Side-chain changes in a minibinder against the copper chaperone PCu(A)C

A site made largely of loops poses a mixed chemical problem: exposed backbone groups need hydrogen-bond partners once water is displaced, while the nonpolar side chains among them need close packing. The site studied here, on the alphaproteobacterial copper chaperone PCu(A)C, combined such loops with strands bearing histidine, methionine and aromatic residues. All structures and binding outcomes were predicted by computation, and none was measured.

Target sequence: MKSIYLACALGLGAVTLAGCDQKPAEEEVAAAPLTASEGKLFLPAVSGNPGAVYFKLENPGDRAISVRKAEVEGAGSAELHDYMEYDDTEMGSIGVVTVQPGETVSFEPGGKHVMAFDLSPDLKPESVTSVTLTMAGGKTMAFDVDVLPADAER

Starting 63-residue minibinder: GSIEILKAVKQPPGFLDVLVRDKNGEEKPAMVMKKDGKIYFEWSTLNKDEKKELKAWAKKYLQ

The two are predicted to dock like this:
């Protein structure tokens, strides 16, 4: 009659010890330092010219963030550019773009932009590539940009 | 002049992609932009005299 067998060798002890596992950085995928949006890469119409990259950067934080470098997947190199009036015949490379707290900085035609040099022939209209920004202090962020033909409206 | 314009493609707003041939027959691409009535070189490998010629041509062409 009433045979009660207690299998006390329950492996559940291992389950209860799961609370002792290390909690790898639950925040290891923190939000990017800036919010990037509206990213576009315009291909050149003439082979050998650079492409032009535009986007917006918003700083949702409470500290200024400085962008020092840009890289474009599918380009051999890239540079931050803006108007430089030292010689009224040239636009030029700039060393840094700083985004103040709560500020949105636009990279737009006729203003700041990224020039992408030595473009891979694999970059095609209607594809997507990636921009990686390096901030002062060494942190990076990446975001997608749409690849557009040279004749698309900018 | 010392350059020949082989190809020119207008891109709004005010961009111009060009291919020039220099006096030695070498083909050189360049990119210019018109902003606030002035012609700027976005990028080129042209020398000073070639840039001057292209700038003058582009000013007329982009009228």
């Amino acid at each position: 009659m009433k045979s009660i067998y207690l299998a006390c060798a329950l492996g559940l002890g291992a389950v209860t010890l799961a609370g002792c596992d290390q909690k790898p950085a639950e925040e290891e995928v923190a939000a990017a330092p800036l919010t990037a949006s509206e990213g576009k890469l315009f291909l050149p119409a003439v082979s050998g010219n650079p492409g032009a990259v535009y986007f917006k950067l918003e700083n949702p934080g409470d500290r200024a963030i400085s962008v020092r470098k840009a890289e474009v997947e599918g380009a051999g190199s890239a540079e931050l550019h803006d108007y430089m009036e030292y010689d009224d015949t040239e636009m030029g490379s700039i060393g840094v773009v700083t985004v103040q707290p709560g500020e949105t900085v636009s990279f737009e035609p006729g203003g700041k932009h990224v020039m992408a040099f030595d473009l891979s022939p694999d970059l095609k209209p209607e594809s997507v590539t990636s921009v990686t920004l390096t901030m002062a202090g060494g942190k990076t962020m990446a975001f997608d940009v749409d690849v557009l033909p040279a004749d698309a409206e900018r | 002049g010392s350059i020949e314009i082989l190809k020119a493609v207008k891109q709004p707003p005010g961009f111009l992609d060009v291919l020039v041939r220099d006096k030695n027959g070498e083909e050189k691409p360049a990119m210019v932009m018109k902003k606030d009535g002035k012609i700027y070189f976005e990028w080129s490998t042209l020398n000073k005299d070639e840039k001057k010629e292209l700038k003058a041509w582009a000013k007329k062409y982009l009228q």

Each design was made from the template, meaning the best design so far, and compared with it. The starting minibinder was the first template.

The first design combined E42D and K55Y, and predicted binding was unchanged. Binder Glu42, on strand 4, had rested against target His113. The shorter aspartate hydrogen-bonded to target His81 and His113 and lay against Met91 and Met115. In the binder's helix, however, Tyr55 only grazed target Thr89, against which the lysine had packed. Gains and losses may have cancelled, and neither change was kept.

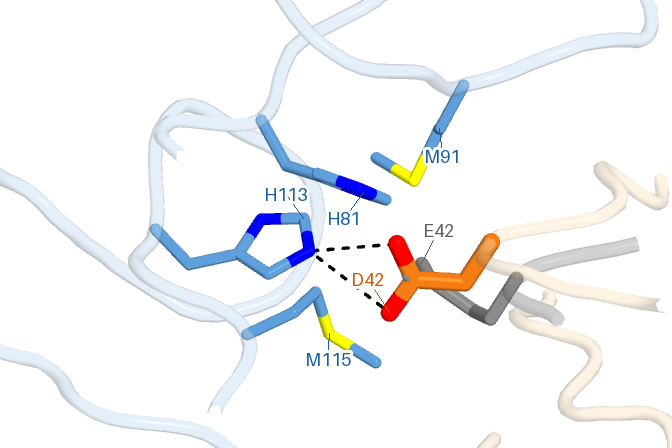
E42D beside target His81, Met91, His113 and Met115, with the old side chain in gray, the new in orange and target residues in blue. Only one of the repeated predictions is pictured each time, with dashes for its possible hydrogen bonds; the description keeps to bonds found in a majority of the models.

D17Y, on strand 2, was disfavored by the calculation. Binder Asp17 had hydrogen-bonded to the backbone of target Ala45. Tyrosine lay against target Val46 and Asn49 without that bond, and binder Val9 and Trp43 lost their contacts with target Ala45 and Phe117, respectively. A bulky ring seemed a poor substitute for a carboxylate beside this loop.

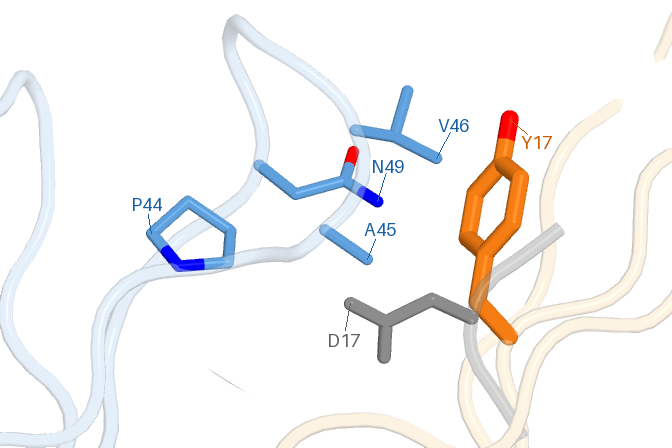
D17Y with target Pro44, Ala45, Val46 and Asn49.

K55E left predicted binding about where it was and was not adopted. The helix lysine had touched target Thr89, whereas glutamate found no lasting partner. Since neither the lost contact nor the reversed charge had much effect, this position probably contributed little.

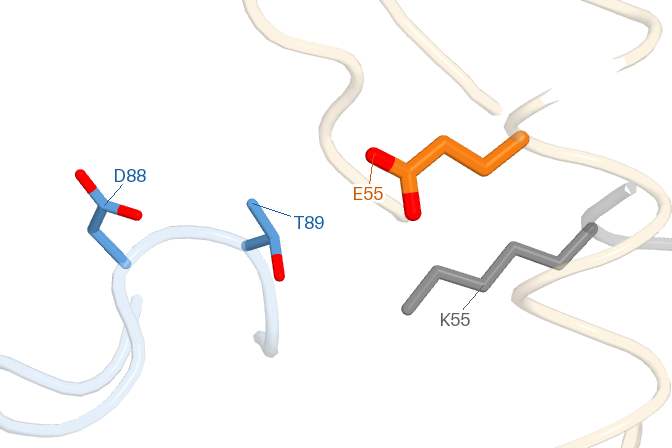
K55E near target Asp88 and Thr89.

With F15E and D17V together, predicted binding was reduced. In the template, these strand 2 positions had supplied a ring against target Pro109 and the hydrogen bond to target Ala45. Glutamate put a charge in place of the ring, and a valine side chain cannot hydrogen-bond. The binder could not be placed reliably, so the new contacts and the share of each change remained unknown.

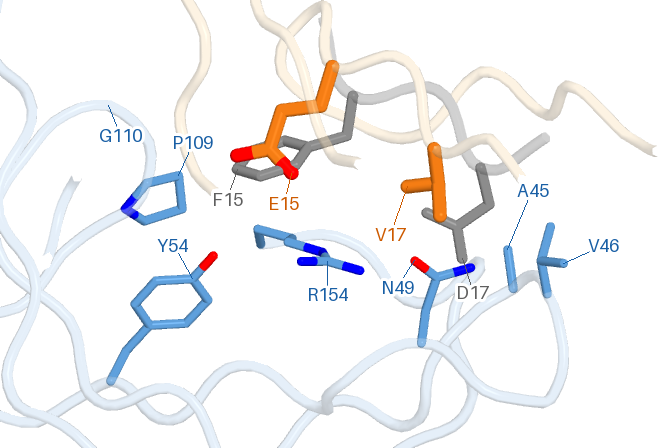
F15E and D17V with target Ala45, Val46, Asn49, Tyr54 and Pro109.

The design carrying K7F and D17R was strongly disfavored. Binder Lys7, on strand 1, had only brushed target Ala45 and Val46, while Asp17 had bonded to that loop. No dependable binding geometry emerged. Arginine donates hydrogen bonds where aspartate accepts them, a plausible cause of the loss, although the phenylalanine may have contributed.

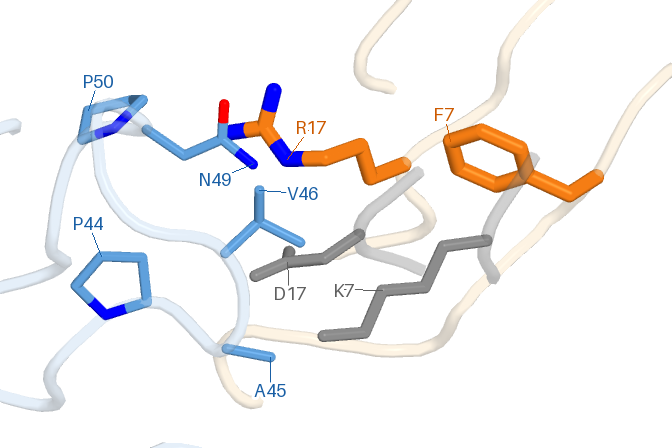
K7F and D17R beside target Pro44, Ala45, Val46, Asn49 and Pro50.

P12W, at the end of strand 1, made no appreciable difference to predicted binding. The proline had scarcely reached target Arg154, and tryptophan settled against target Glu153. Binder Gln11 gained a backbone hydrogen bond with target Asp151, while binder Met33 parted from target Tyr83. The added contacts brought no evident benefit, and proline stayed.

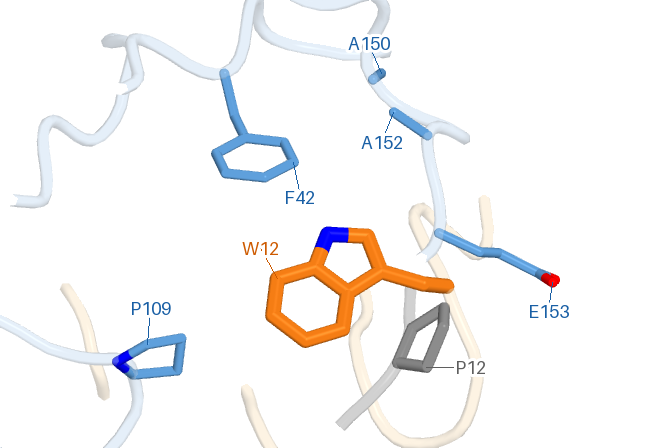
P12W with target Phe42, Pro109, Ala150, Ala152 and Glu153.

Predicted binding fell with D17P. The carboxylate that had bonded to target Ala45 was gone, and the modelled complex was too uncertain to show what replaced it. Proline also lacks the backbone NH used in strand pairing, so it may have disturbed the binder's sheet.

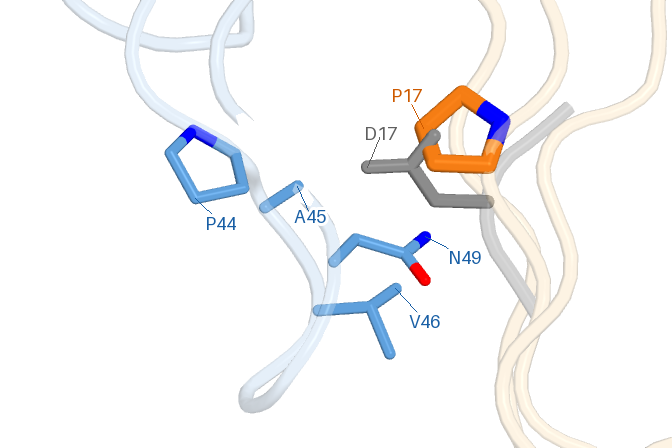
D17P next to target Pro44, Ala45, Val46 and Asn49.

Pairing F15Y with D17R greatly reduced predicted binding. Tyrosine preserved the ring that had met target Pro109, whereas arginine reversed the charge facing target Ala45. The new contacts could not be established. Both designs containing Arg17 had fared very badly, which implicated it without isolating it.

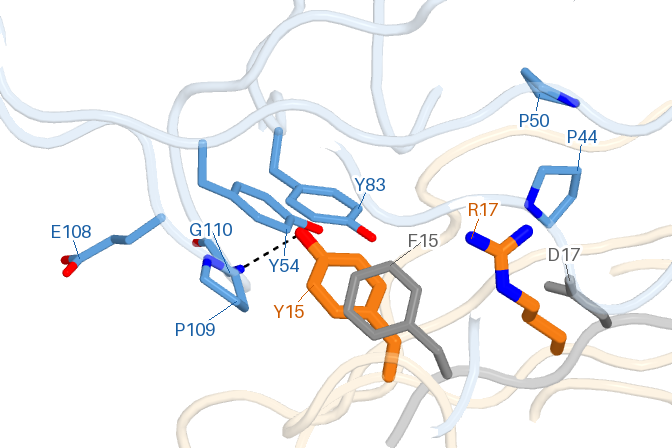
F15Y and D17R with target Pro44, Pro50, Tyr54, Tyr83 and Pro109.

M31T and F41W were jointly disfavored by the calculation. Binder Met31, on strand 3, had covered target Asn49 and Pro50, and the backbone of binder Phe41, on strand 4, had paired with that of target Met91. Threonine may have been too short or tryptophan too large, but without a trustworthy structure the cause stayed open.

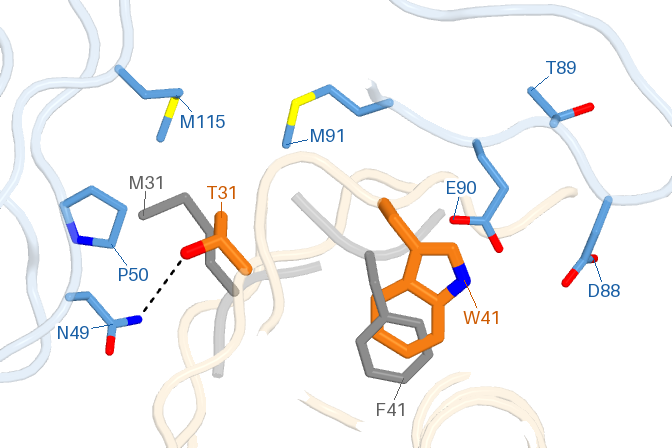
M31T and F41W with target Asn49, Pro50, Thr89, Glu90 and Met91.

The next design combined Q11L and D17E, and predicted binding was greatly improved. On strand 1, binder Gln11 had hydrogen-bonded to the backbone of target Ala150; leucine gave up that bond and nestled among target Ala45, Ala150 and Asp151. Binder Glu17 kept the aspartate's bond to target Ala45, added bonds to the Val46 backbone and to Asn49, and reached Pro44. The extra methylene apparently carried the carboxylate further into the loop, while leucine suited the small nonpolar alanines. This design did not separate their contributions, and both entered the template.

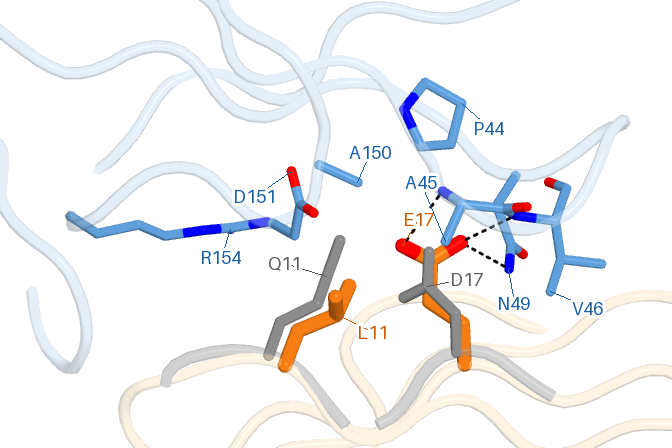
Q11L and D17E with target Pro44, Ala45, Val46, Asn49, Ala150 and Asp151.

W43Y, on strand 4, was favored by the calculation and carried forward. Tyrosine lay against target Asn49, Pro50 and Phe117, just as tryptophan had. Binder Tyr40 gained a contact with target Met91, while others lapsed, including that of binder Phe15 with target Pro109. The smaller ring may have fitted more easily, but the contacts did not clearly explain the gain.

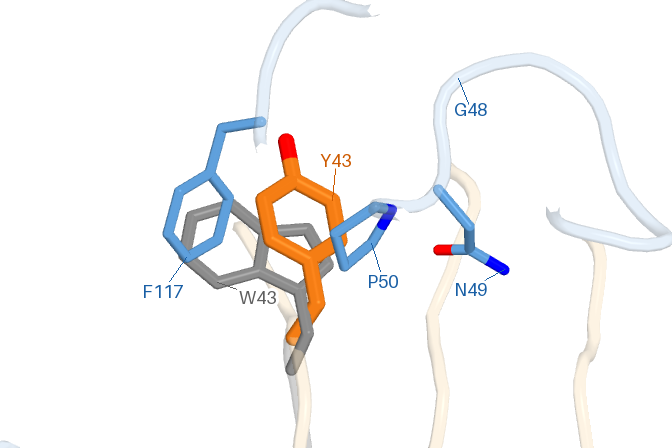
W43Y against target Gly48, Asn49, Pro50 and Phe117.

After W57F, predicted binding was unchanged. Neither aromatic residue made a persistent contact with the target from this helix position, consistent with the lack of effect. The template retained tryptophan.

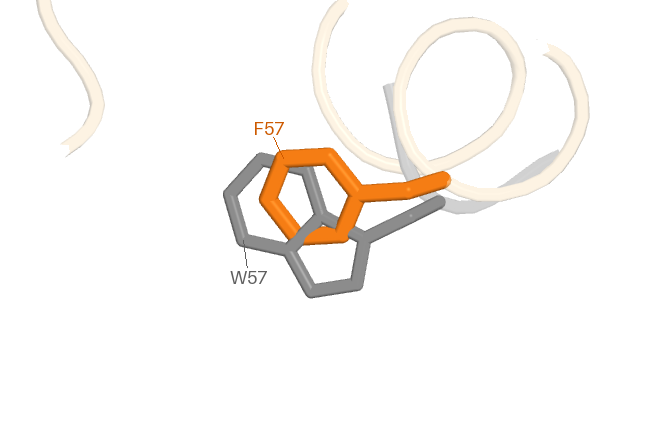
W57F, with no target residue close enough to be drawn.

L19V together with Y43Q reduced predicted binding. Binder Leu19, on strand 2, had packed against target Val46, which the shorter valine hardly reached. Binder Gln43 still touched target Pro50 and Phe117 and bonded to the Gly48 backbone, but lost the tyrosine's contact with Asn49. The new hydrogen bond apparently did not repay the nonpolar surface removed at one or both positions.

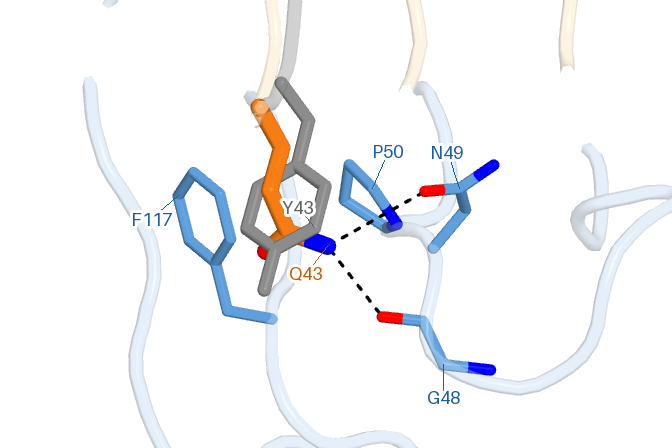
Y43Q with target Gly48, Asn49, Pro50 and Phe117.

The calculation was indifferent to F15Y combined with P29T. Binder Phe15 only skimmed the target in this template, whereas tyrosine hydrogen-bonded to target Tyr54 and Tyr83. On strand 3, threonine exchanged the proline's contact with target Gly48 for packing against Val46 and a bond to Asn49. These polar groups may have gained no more than they lost by leaving water, and neither change was kept.

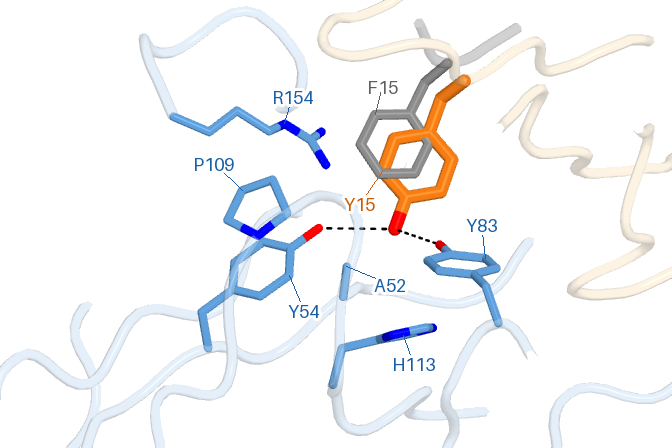
F15Y among target Tyr54, Tyr83, Pro109, His113 and Arg154.

With P13K and E42F, predicted binding was improved. Binder Pro13, in a loop, had leaned on target Pro109; lysine instead lay along target Arg154 and bonded to its backbone. Binder Glu42 had hydrogen-bonded to target Tyr83 and His113 in this template, whereas phenylalanine packed against target Met91 and His113, plausible neighbours for an aromatic ring. Binder Phe15 also regained target Pro109. Either change could have produced the gain, and both joined the template.

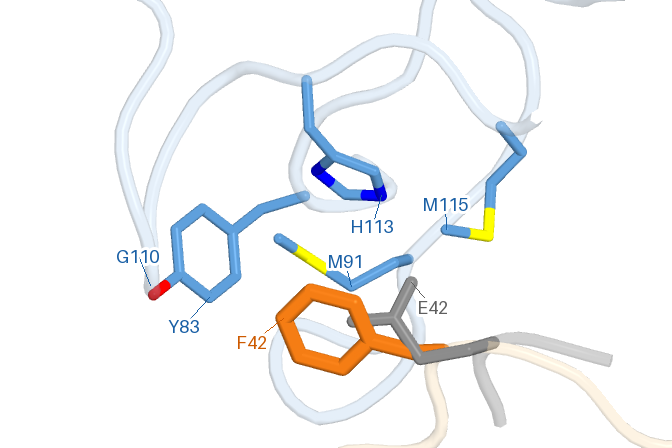
E42F with target Tyr83, Met91, Gly110, His113 and Met115.

The design with E17D and K38R was disfavored. Shortening binder Glu17 preserved the bond to target Ala45 but removed those to Val46 and Asn49. On strand 4, binder Arg38 formed a salt bridge with target Asp88, which the lysine had only brushed. A decline despite that bridge suggested that the reach of glutamate mattered, although its effect was not isolated.

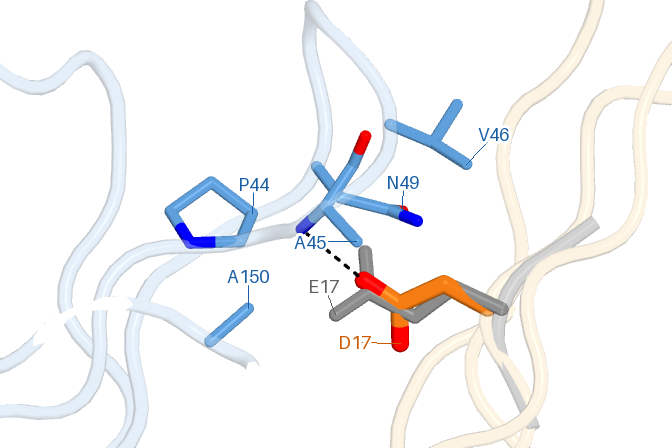
E17D beside target Pro44, Ala45, Val46 and Asn49.

L11F with P12T sharply reduced predicted binding. Binder Phe11 met the same target residues as leucine: Ala45, Ala150 and Asp151. Binder Thr12 traded the proline's packing against target Asp151 and Glu153 for a bond to the Arg154 backbone. The contacts did not account for so large a fall. Crowding by the ring was one possibility, since an earlier template had tolerated losing Pro12, but threonine could not be cleared.

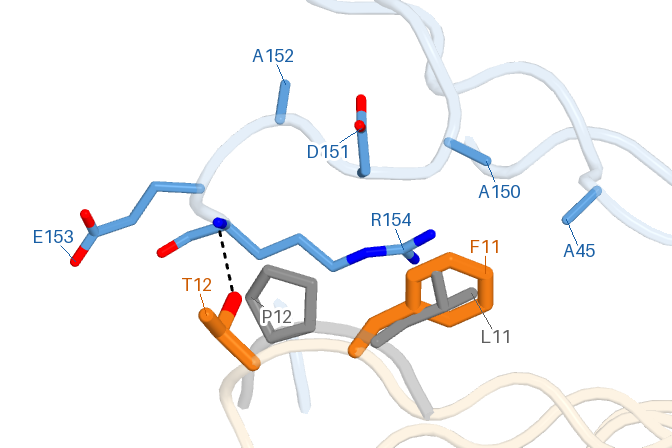
L11F and P12T with target Ala45, Ala150, Asp151, Glu153 and Arg154.

The best design overall thus carried Q11L, P13K, D17E, E42F and W43Y. Its predicted binding was far better than that of the starting minibinder, and its interface was modelled with confidence.

Final sequence: GSIEILKAVKLPKGFLEVLVRDKNGEEKPAMVMKKDGKIYFFYSTLNKDEKKELKAWAKKYLQ

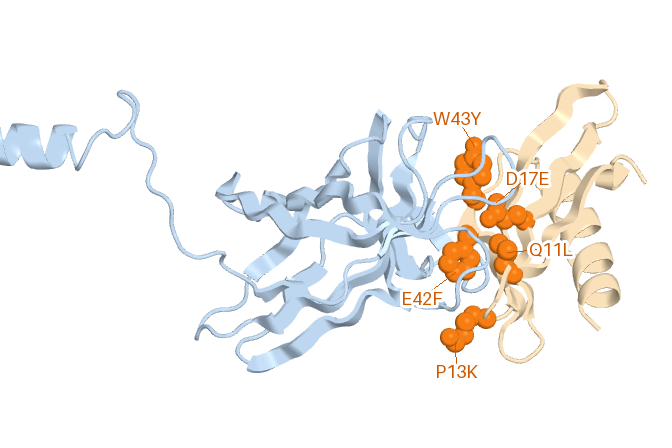
The whole final complex, with the target in pale blue, the binder in pale orange and side chains that differ from the start as orange spheres.

The most consistent preference in the predictions was for a carboxylate at binder position 17, best supplied by glutamate, which reached the backbone of target Ala45 and Val46 as well as Asn49. Around it they favored nonpolar packing: leucine at binder position 11 between target Ala45 and Ala150, and tyrosine at 43 against target Pro50 and Phe117, the only gain traced to a single change. Phenylalanine at binder position 42, against target Met91 and His113, was favored together with lysine at 13, beside target Arg154. Binder Leu19 and Met31 and the backbone pairing of binder Phe41 with target Met91 supported the interface in both the starting and final designs.

The predictions disfavored every design with an aromatic, branched, basic or proline residue at binder position 17. They also argued against the paired changes that shortened binder Leu19 or Met31 or enlarged Leu11. Extra hydrogen bonds or salt bridges elsewhere did not reliably help, and the helix changes tried mattered little. What the calculation favored for this target was a long acidic side chain bonded into its Ala45 loop, flanked by nonpolar and aromatic residues sized to fit.